# Designing a nanobody against YoeB

The target is the putative bacterial mRNA interferase YoeB.

Target sequence: MNYTWEITNEAQLHFDFWSNSNNKSILRKIEKLVKEIDNSPRIGIGKPELLKRDLSGYWSRRINSEHRFVYHINDKDMIITIVSLRFHY

Starting nanobody, numbered sequentially along the chain: QVQLVESGGGLVRTGGSLRLSCAASGSYVSIFEAKWYRQAPGLQREWIATINFNGRTEYASSVEGRFTGSRENEETVYLYLNNLEPEDTAVYYCEVKLFYSSPSYWGQGTQVTVSS

Computed backbone of the complex, before any changes:
Amino acid sequence: MNYTWEITNEAQLHFDFWSNSNNKSILRKIEKLVKEIDNSPRIGIGKPELLKRDLSGYWSRRINSEHRFVYHINDKDMIITIVSLRFHY
Amino acid sequence: QVQLVESGGGLVRTGGSLRLSCAASGSYVSIFEAKWYRQAPGLQREWIATINFNGRTEYASSVEGRFTGSRENEETVYLYLNNLEPEDTAVYYCEVKLFYSSPSYWGQGTQVTVSS
Repeated sequence: MNYTWEITNEAQLHFDFWSNSNNKSILRKIEKLVKEIDNSPRIGIGKPELLKRDLSGYWSRRINSEHRFVYHINDKDMIITIVSLRFHY
Repeated sequence: QVQLVESGGGLVRTGGSLRLSCAASGSYVSIFEAKWYRQAPGLQREWIATINFNGRTEYASSVEGRFTGSRENEETVYLYLNNLEPEDTAVYYCEVKLFYSSPSYWGQGTQVTVSS
């Protein structure tokens, strides 16, 4: 399945943070998650989880013990939006 | 540091074909999106093709059906130029966005010259 990918300003800042700190393992994990999510947005690696409360309707995957990949799936328009790449809820 | 190199240009007769290459090199190169542009003398730079990390491609109407973009791997994309016409003569540029970088990277361009 091929989605159009968008990234929020906040998530872009997180991406820039990882890139500027040269954190290779996190960058590789983010790339792996993007490829997995594009193929199967609700199943796969990183313990996919539908979030609740203030983030209801958003999905999460583990980057590591501290950080989460948070995203939204719009199947109607075939758009996935990256919302956060740091910390967890 | 990331470096981006276009190659594969040259002189070809009308109806001929070329394969352009756009290769990114560096410690953490993984192309998220590559765009091809061209600029003929005296004209504005024109977008012609986009190749995404998942293999999706889009083309400008001026080249659709004649040009094909493809992904070799995470570091390299190609643009196949078929049925070339003299009007395709231009410097061809690749713009690359990586998974882990905000700014795009540009190459210096590769010259394509199509003779009658």

Every structure and binding outcome here comes from computation, and nothing has been measured in the lab.

Trial 1. What does F99N do in the binder's CDR3 loop? Prediction: The mutation is harmful. In the starting design, Phe99 rests against the target's Glu31 and Val34, about a turn apart on a helix. With asparagine there, the nanobody cannot be placed reliably on YoeB. A small polar amide probably covers this patch less well than a ring does. The starting design remains the parent sequence, the best design so far and the one on which the next trial is built.

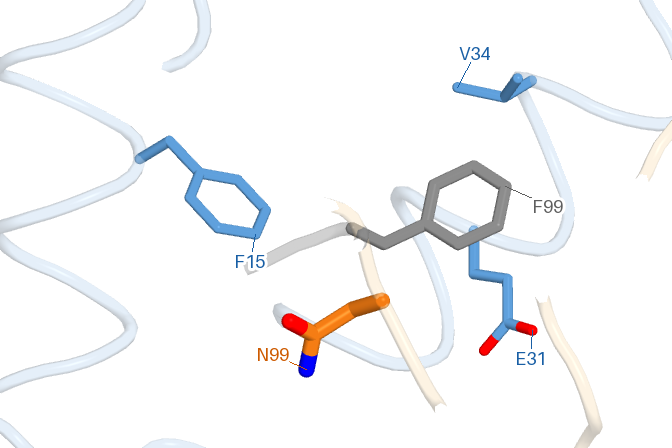
F99N beside target Phe15, Glu31 and Val34, with the old side chain in gray, the new one in orange and the target's residues in blue. Throughout, dashed lines are the polar contacts of just the one model drawn; the description keeps to bonds found in a majority of the models.

Trial 2. How does F53Y, which adds a hydroxyl in CDR2, affect the design? Prediction: It underperforms in silico. The binder's Phe53 lies against the target's Trp5, Val34, Lys35 and Asp38, whereas the tyrosine variant has no dependable binding geometry. The hydroxyl makes the side chain longer and more polar, and this site may offer it neither room nor a hydrogen-bond partner. The parent sequence keeps Phe53.

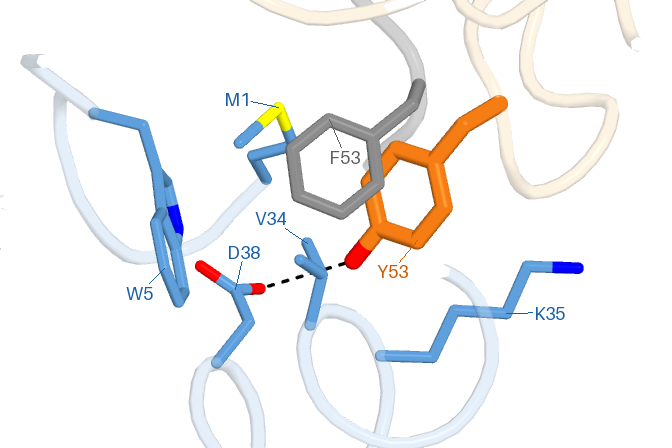
F53Y with target Trp5, Val34, Lys35 and Asp38.

Trial 3. What if F53A trims the same side chain to a methyl group? Prediction: The modelled interface deteriorates. Alanine is probably too short to span the surface that Phe53 covers between target Trp5 and the helix carrying Val34, Lys35 and Asp38, although the complex is too uncertain to show its contacts. The position seems to need some nonpolar bulk, and the mutation is dropped.

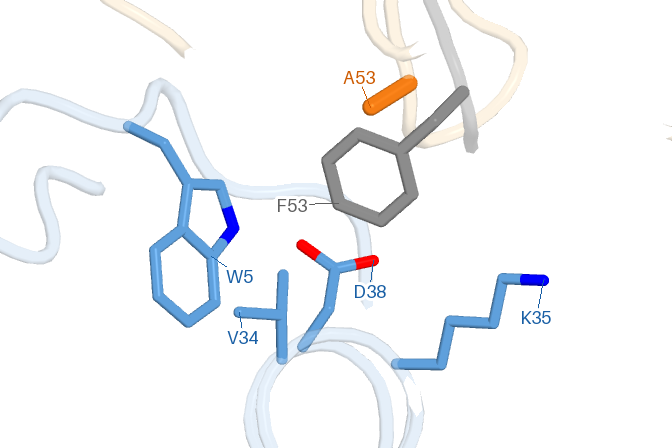
F53A laid onto the earlier design's pose, with target Trp5, Val34, Lys35 and Asp38.

Trial 4. What happens when Y100F removes a hydroxyl from CDR3? Prediction: The variant outperforms the parent sequence in silico. The binder's Tyr100 touches target Phe15 and Leu27 and makes a backbone hydrogen bond to Ser19. Phe100 keeps the contact with Phe15 but otherwise sits against the target's Ile7, Val34 and Ile82, and its backbone bond switches to Gln12. Burying a hydroxyl without a partner costs energy, so removing it plausibly lets the ring settle among these hydrophobic side chains. Y100F is carried forward.

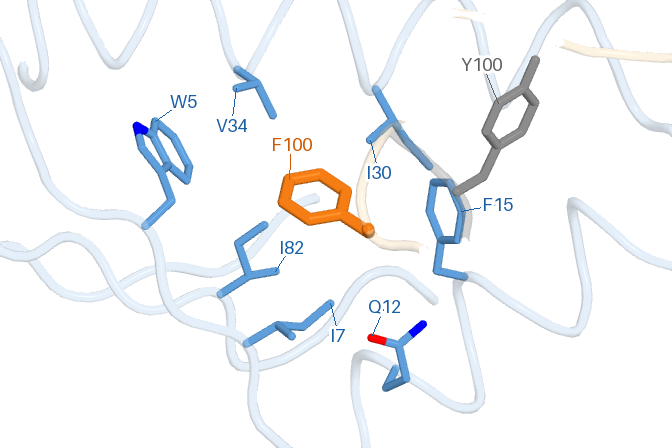
Y100F, with the old binder laid onto the new pose, among target Ile7, Gln12, Phe15, Val34 and Ile82.

Trial 5. How do Y28L and S30R in CDR1 fare together with F53D in CDR2? Prediction: The combination is very harmful. In the parent sequence, Tyr28 leans on target Lys24, Leu27 and Glu31, and both it and the binder's Ser30 hydrogen-bond to Glu31. Phe53 covers target Val34, Lys35 and Asp38. No trustworthy arrangement emerges for the variant. Leucine cannot supply the tyrosine's hydrogen bond, arginine is much bulkier than serine, and aspartate would bring a negative charge near target Asp38. Any of these could contribute, and none of the mutations is kept.

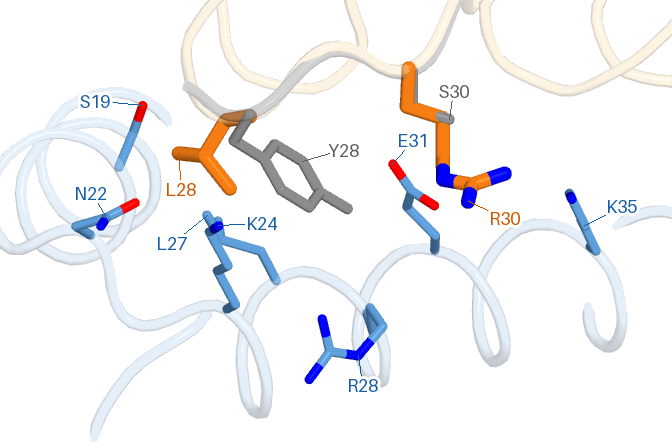
Y28L and S30R laid onto the earlier design's pose, with target Lys24, Leu27, Arg28 and Glu31.

Trial 6. What comes of adding a hydroxyl in CDR3 with F99Y? Prediction: The modelled interface improves greatly. Tyr99 lies against target Glu31 and Val34 just as Phe99 does, and over in CDR2 the binder's Asn54 gains a contact with target Lys35. A ring with a polar tip may suit this border between hydrophobic and charged surface, but the contacts do not explain so large a gain. F99Y joins Y100F in the parent sequence.

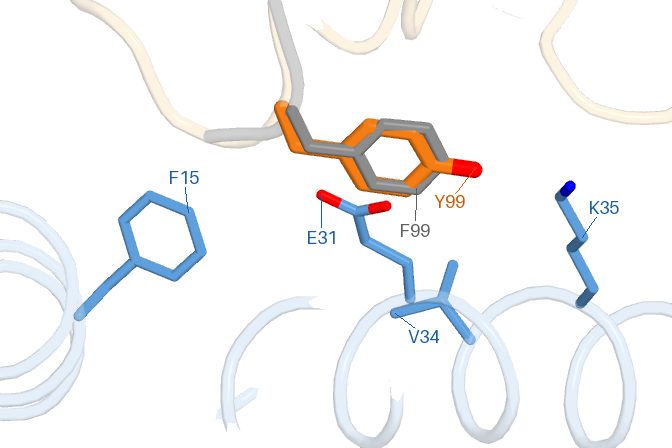
F99Y with target Phe15, Glu31, Val34 and Lys35.

Trial 7. What is the effect of N52D, which puts a negative charge in CDR2? Prediction: The mutation is harmless, leaving the design about level with the parent sequence. Neither Asn52 nor Asp52 makes a lasting contact with YoeB, which probably explains why swapping an amide for an acid of similar size matters so little. With no gain, the parent sequence stays as it is.

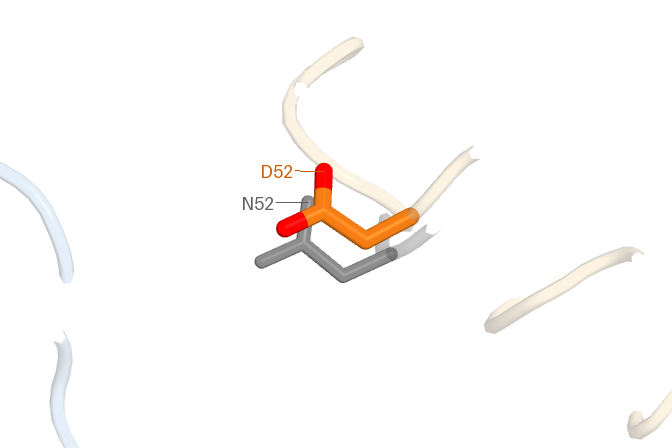
N52D, with no target residue near enough to be drawn.

Trial 8. Where do F53I and R56K in CDR2, plus Y99L in CDR3, leave the design? Prediction: It underperforms in silico. Ile53 touches only target Lys35, giving up the contacts of Phe53 with Trp5, Val34 and Asp38. Lys56 retains the arginine's salt bridge to target Asp38 and its contact with Asn2, but its hydrogen bond moves from Asn2 to Asn39. Leu99 still meets target Glu31 and Val34. Elsewhere, the binder's Asn52 gains a hydrogen bond to target Asp38, and its Asn54 gains bonds to target Asn39 and the Lys35 backbone, while Tyr28 in CDR1 stops packing against target Lys24, Arg28 and Glu31. The lost packing may outweigh the new hydrogen bonds, though no single mutation can be blamed. All three are discarded.

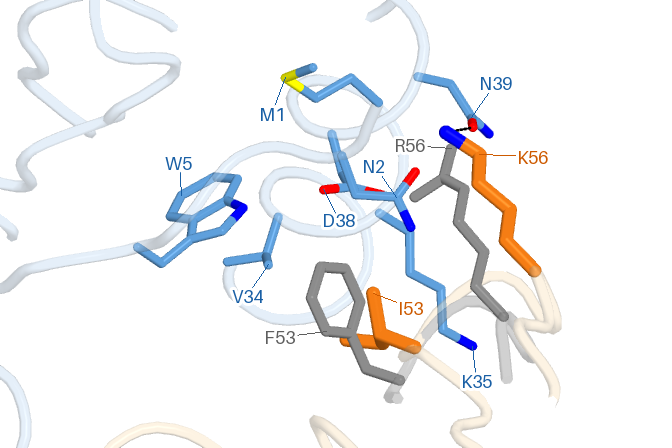
R56K and F53I with target Asn2, Trp5, Val34, Lys35, Asp38 and Asn39.

Trial 9. How does the design respond to S101R in CDR3? Prediction: The modelled interface deteriorates sharply. Neither serine nor arginine engages the target consistently here. The losses appear in other loops, where the binder's Tyr28 no longer packs against target Glu31 and its Asn54 no longer packs against target Lys35. A long, charged side chain with no partner might shift how the nanobody sits, but the contacts give no direct cause. The parent sequence keeps Ser101.

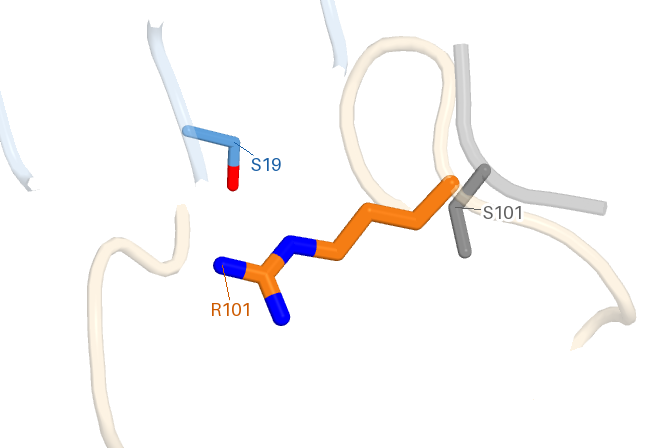
S101R with target Ser19.

Trial 10. What follows when R56Q removes a positive charge from CDR2? Prediction: The mutation is strongly harmful. The binder's Arg56 forms a salt bridge with target Asp38, and it both touches and hydrogen-bonds to target Asn2. With glutamine, the nanobody's position becomes uncertain. Glutamine can form hydrogen bonds but not the salt bridge, which lysine preserves in trial 8, so the missing charge is a likely cause, perhaps along with the shorter reach. Arg56 stays.

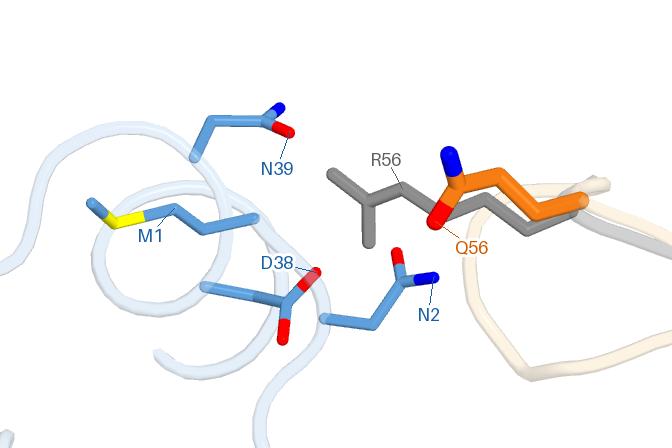
R56Q laid onto the earlier design's pose, with target Met1, Asn2, Asp38 and Asn39.

Trial 11. What about N54E, in the same loop? Prediction: It underperforms by a wide margin in silico. The binder's Asn54 rests on target Lys35 and hydrogen-bonds to Asp38, while the variant yields no convincing complex. Glutamate is longer, lacks the amide's hydrogen-bond donor and would place a like charge beside Asp38, so it may turn an attraction into a repulsion. Asn54 is retained.

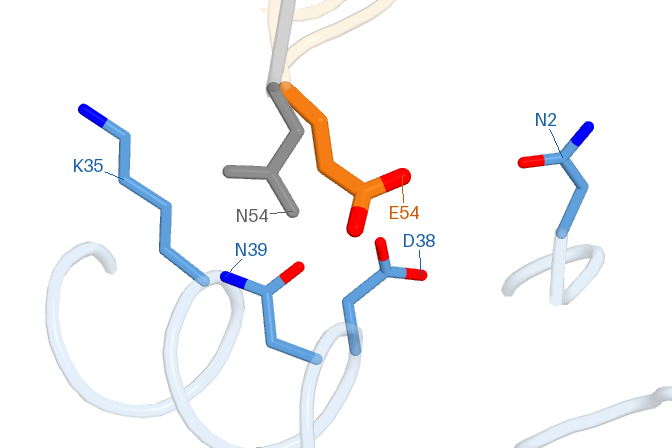
N54E laid onto the earlier design's pose, with target Asn2, Lys35, Asp38 and Asn39.

Trial 12. How does CDR3 take to Y99P? Prediction: The modelled interface deteriorates severely. Tyr99 covers target Glu31 and Val34, but with proline there is no settled binding mode to inspect. Proline both removes the aromatic ring and restricts the backbone, so it may also disturb the binder's neighbouring Phe100. The parent sequence is unchanged.

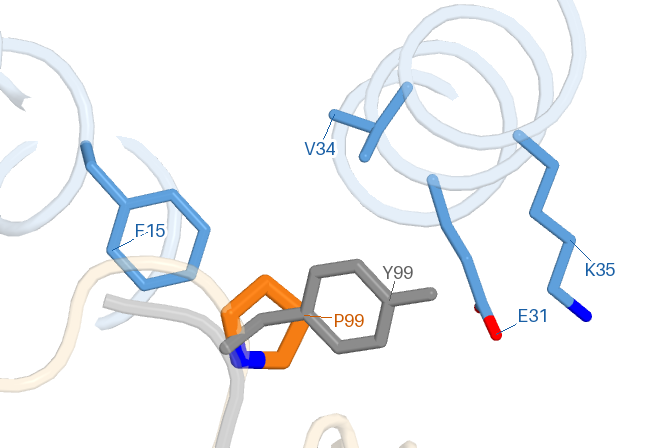
Y99P with target Phe15, Glu31, Val34 and Lys35.

Trial 13. What do N52D and F53L in CDR2 do alongside S101R in CDR3? Prediction: Together they are helpful. Where Ser101 has no stable partner, Arg101 now lies along target Ile7, Asn9 and Gln12, hydrogen-bonding to Asn9 and the Ile7 backbone. Leu53 gives up the phenylalanine's contact with target Trp5 but keeps Val34, Lys35 and Asp38. Position 52, previously out of steady contact, now holds a negative charge near target Asp38, which would normally be unfavorable. The binder's Asn54 gains hydrogen bonds to target Asn39 and the Lys35 backbone, while its Phe100 loses the backbone bond to target Gln12. On their own, N52D is predicted to be harmless and S101R very harmful, so the effects do not seem simply to add. Perhaps the altered CDR2 lets the nanobody shift enough for the arginine to find partners, but F53L is not tested alone and cannot take the credit. All three mutations enter the parent sequence.

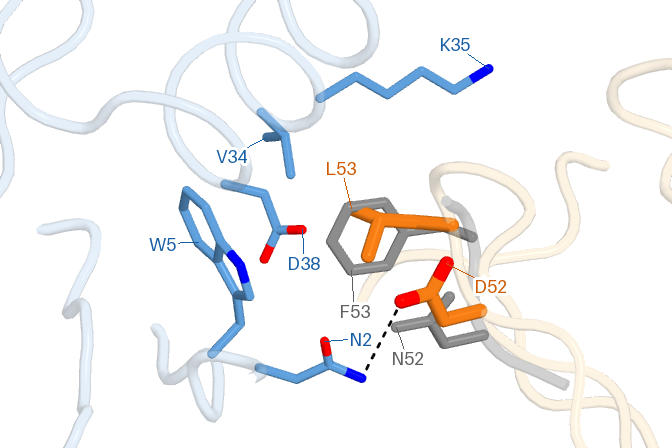
F53L and N52D with target Trp5, Val34, Lys35 and Asp38.

Trial 14. What does V29S do in CDR1? Prediction: The variant underperforms badly in silico. The binder's Val29 has no persistent contact with YoeB, yet serine leaves the complex poorly defined. Interface contacts do not account for this. The valine may help hold the loop in shape, positioning the binder's Tyr28 and Ser30 against target Glu31. The mutation is not kept.

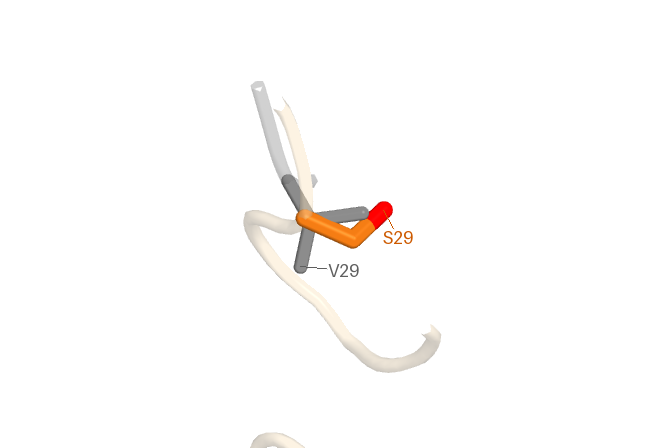
V29S laid onto the earlier design's pose, with no target residue close enough to be drawn.

Trial 15. What if F100Q exchanges a CDR3 ring for an amide? Prediction: The change is highly harmful. In the parent sequence, Phe100 nestles among target Ile7, Phe15, Ile30, Val34 and Ile82. The glutamine variant cannot be positioned with any certainty, plausibly because these nonpolar side chains offer an amide nothing to replace its hydrogen bonds with water. Phe100 stays.

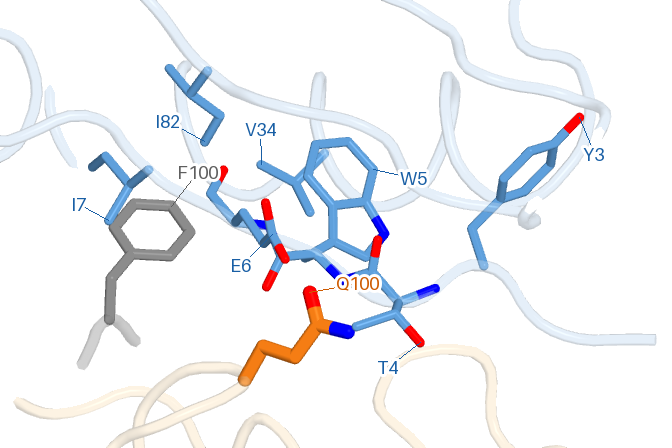
F100Q laid onto the earlier design's pose, with target Trp5, Ile7, Val34 and Ile82.

Trial 16. How does F100T compare with the parent sequence? Prediction: The modelled interface deteriorates markedly. The fit of Phe100 against target Ile7, Phe15, Ile30, Val34 and Ile82 gives way to a complex too uncertain to interpret. Threonine is short, branched and partly polar, so it probably leaves much of this hydrophobic site unfilled. The mutation is dropped.

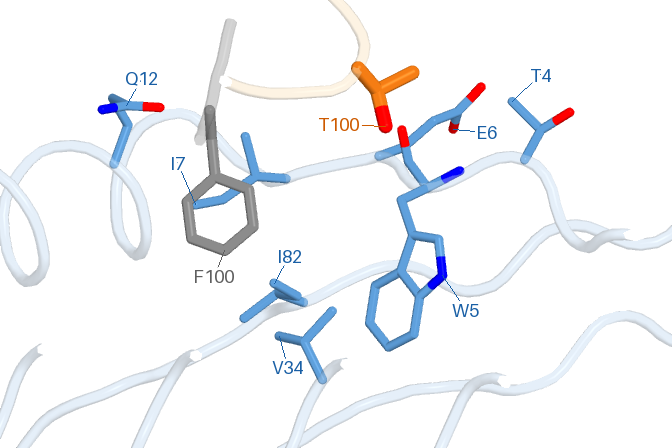
F100T laid onto the earlier design's pose, with target Trp5, Ile7, Gln12, Val34 and Ile82.

The best design overall comes from trial 13 and carries N52D, F53L, F99Y, Y100F and S101R. It far outperforms the starting nanobody in silico, and its interface is predicted with confidence.

Final sequence: QVQLVESGGGLVRTGGSLRLSCAASGSYVSIFEAKWYRQAPGLQREWIATIDLNGRTEYASSVEGRFTGSRENEETVYLYLNNLEPEDTAVYYCEVKLYFRSPSYWGQGTQVTVSS

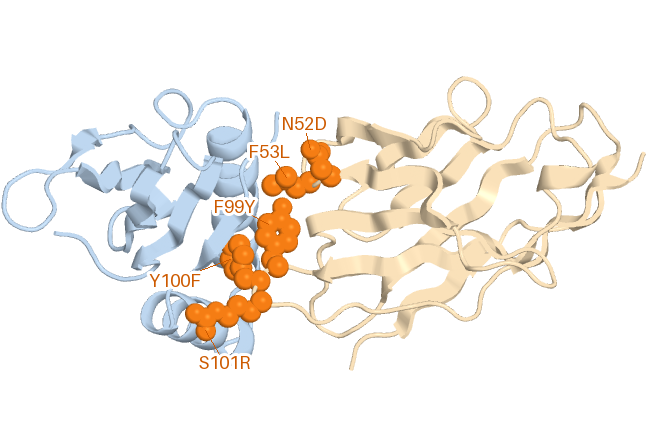
The whole final complex, with YoeB in pale blue, the nanobody in pale orange and the side chains that differ from the start as orange spheres.

Against this face of YoeB, the predictions favor a hydrophobic centre bordered by well-matched polar groups. In CDR3, that means phenylalanine at 100 for the target's Ile7, Phe15, Ile30, Val34 and Ile82, and an aromatic ring at 99, preferably tyrosine, over target Glu31 and Val34. In CDR2, position 53 does best with a sizeable nonpolar side chain against target Val34, Lys35 and Asp38: phenylalanine, or leucine accompanied by Asp52 and Arg101.

Around that centre, the predictions favor an amide at binder position 54 and a positive charge at 56, both facing target Asp38 and Asn39. The best design also keeps Tyr28 and Ser30 hydrogen-bonded to target Glu31, with Val29 between them. Its Arg101 reaches target Ile7, Asn9 and Gln12, but is favored only together with the CDR2 mutations. The substitutions to avoid in the binder, according to these models, are glutamine or threonine at 100, asparagine or proline at 99, alanine or tyrosine at 53, glutamate at 54, glutamine at 56 and serine at 29.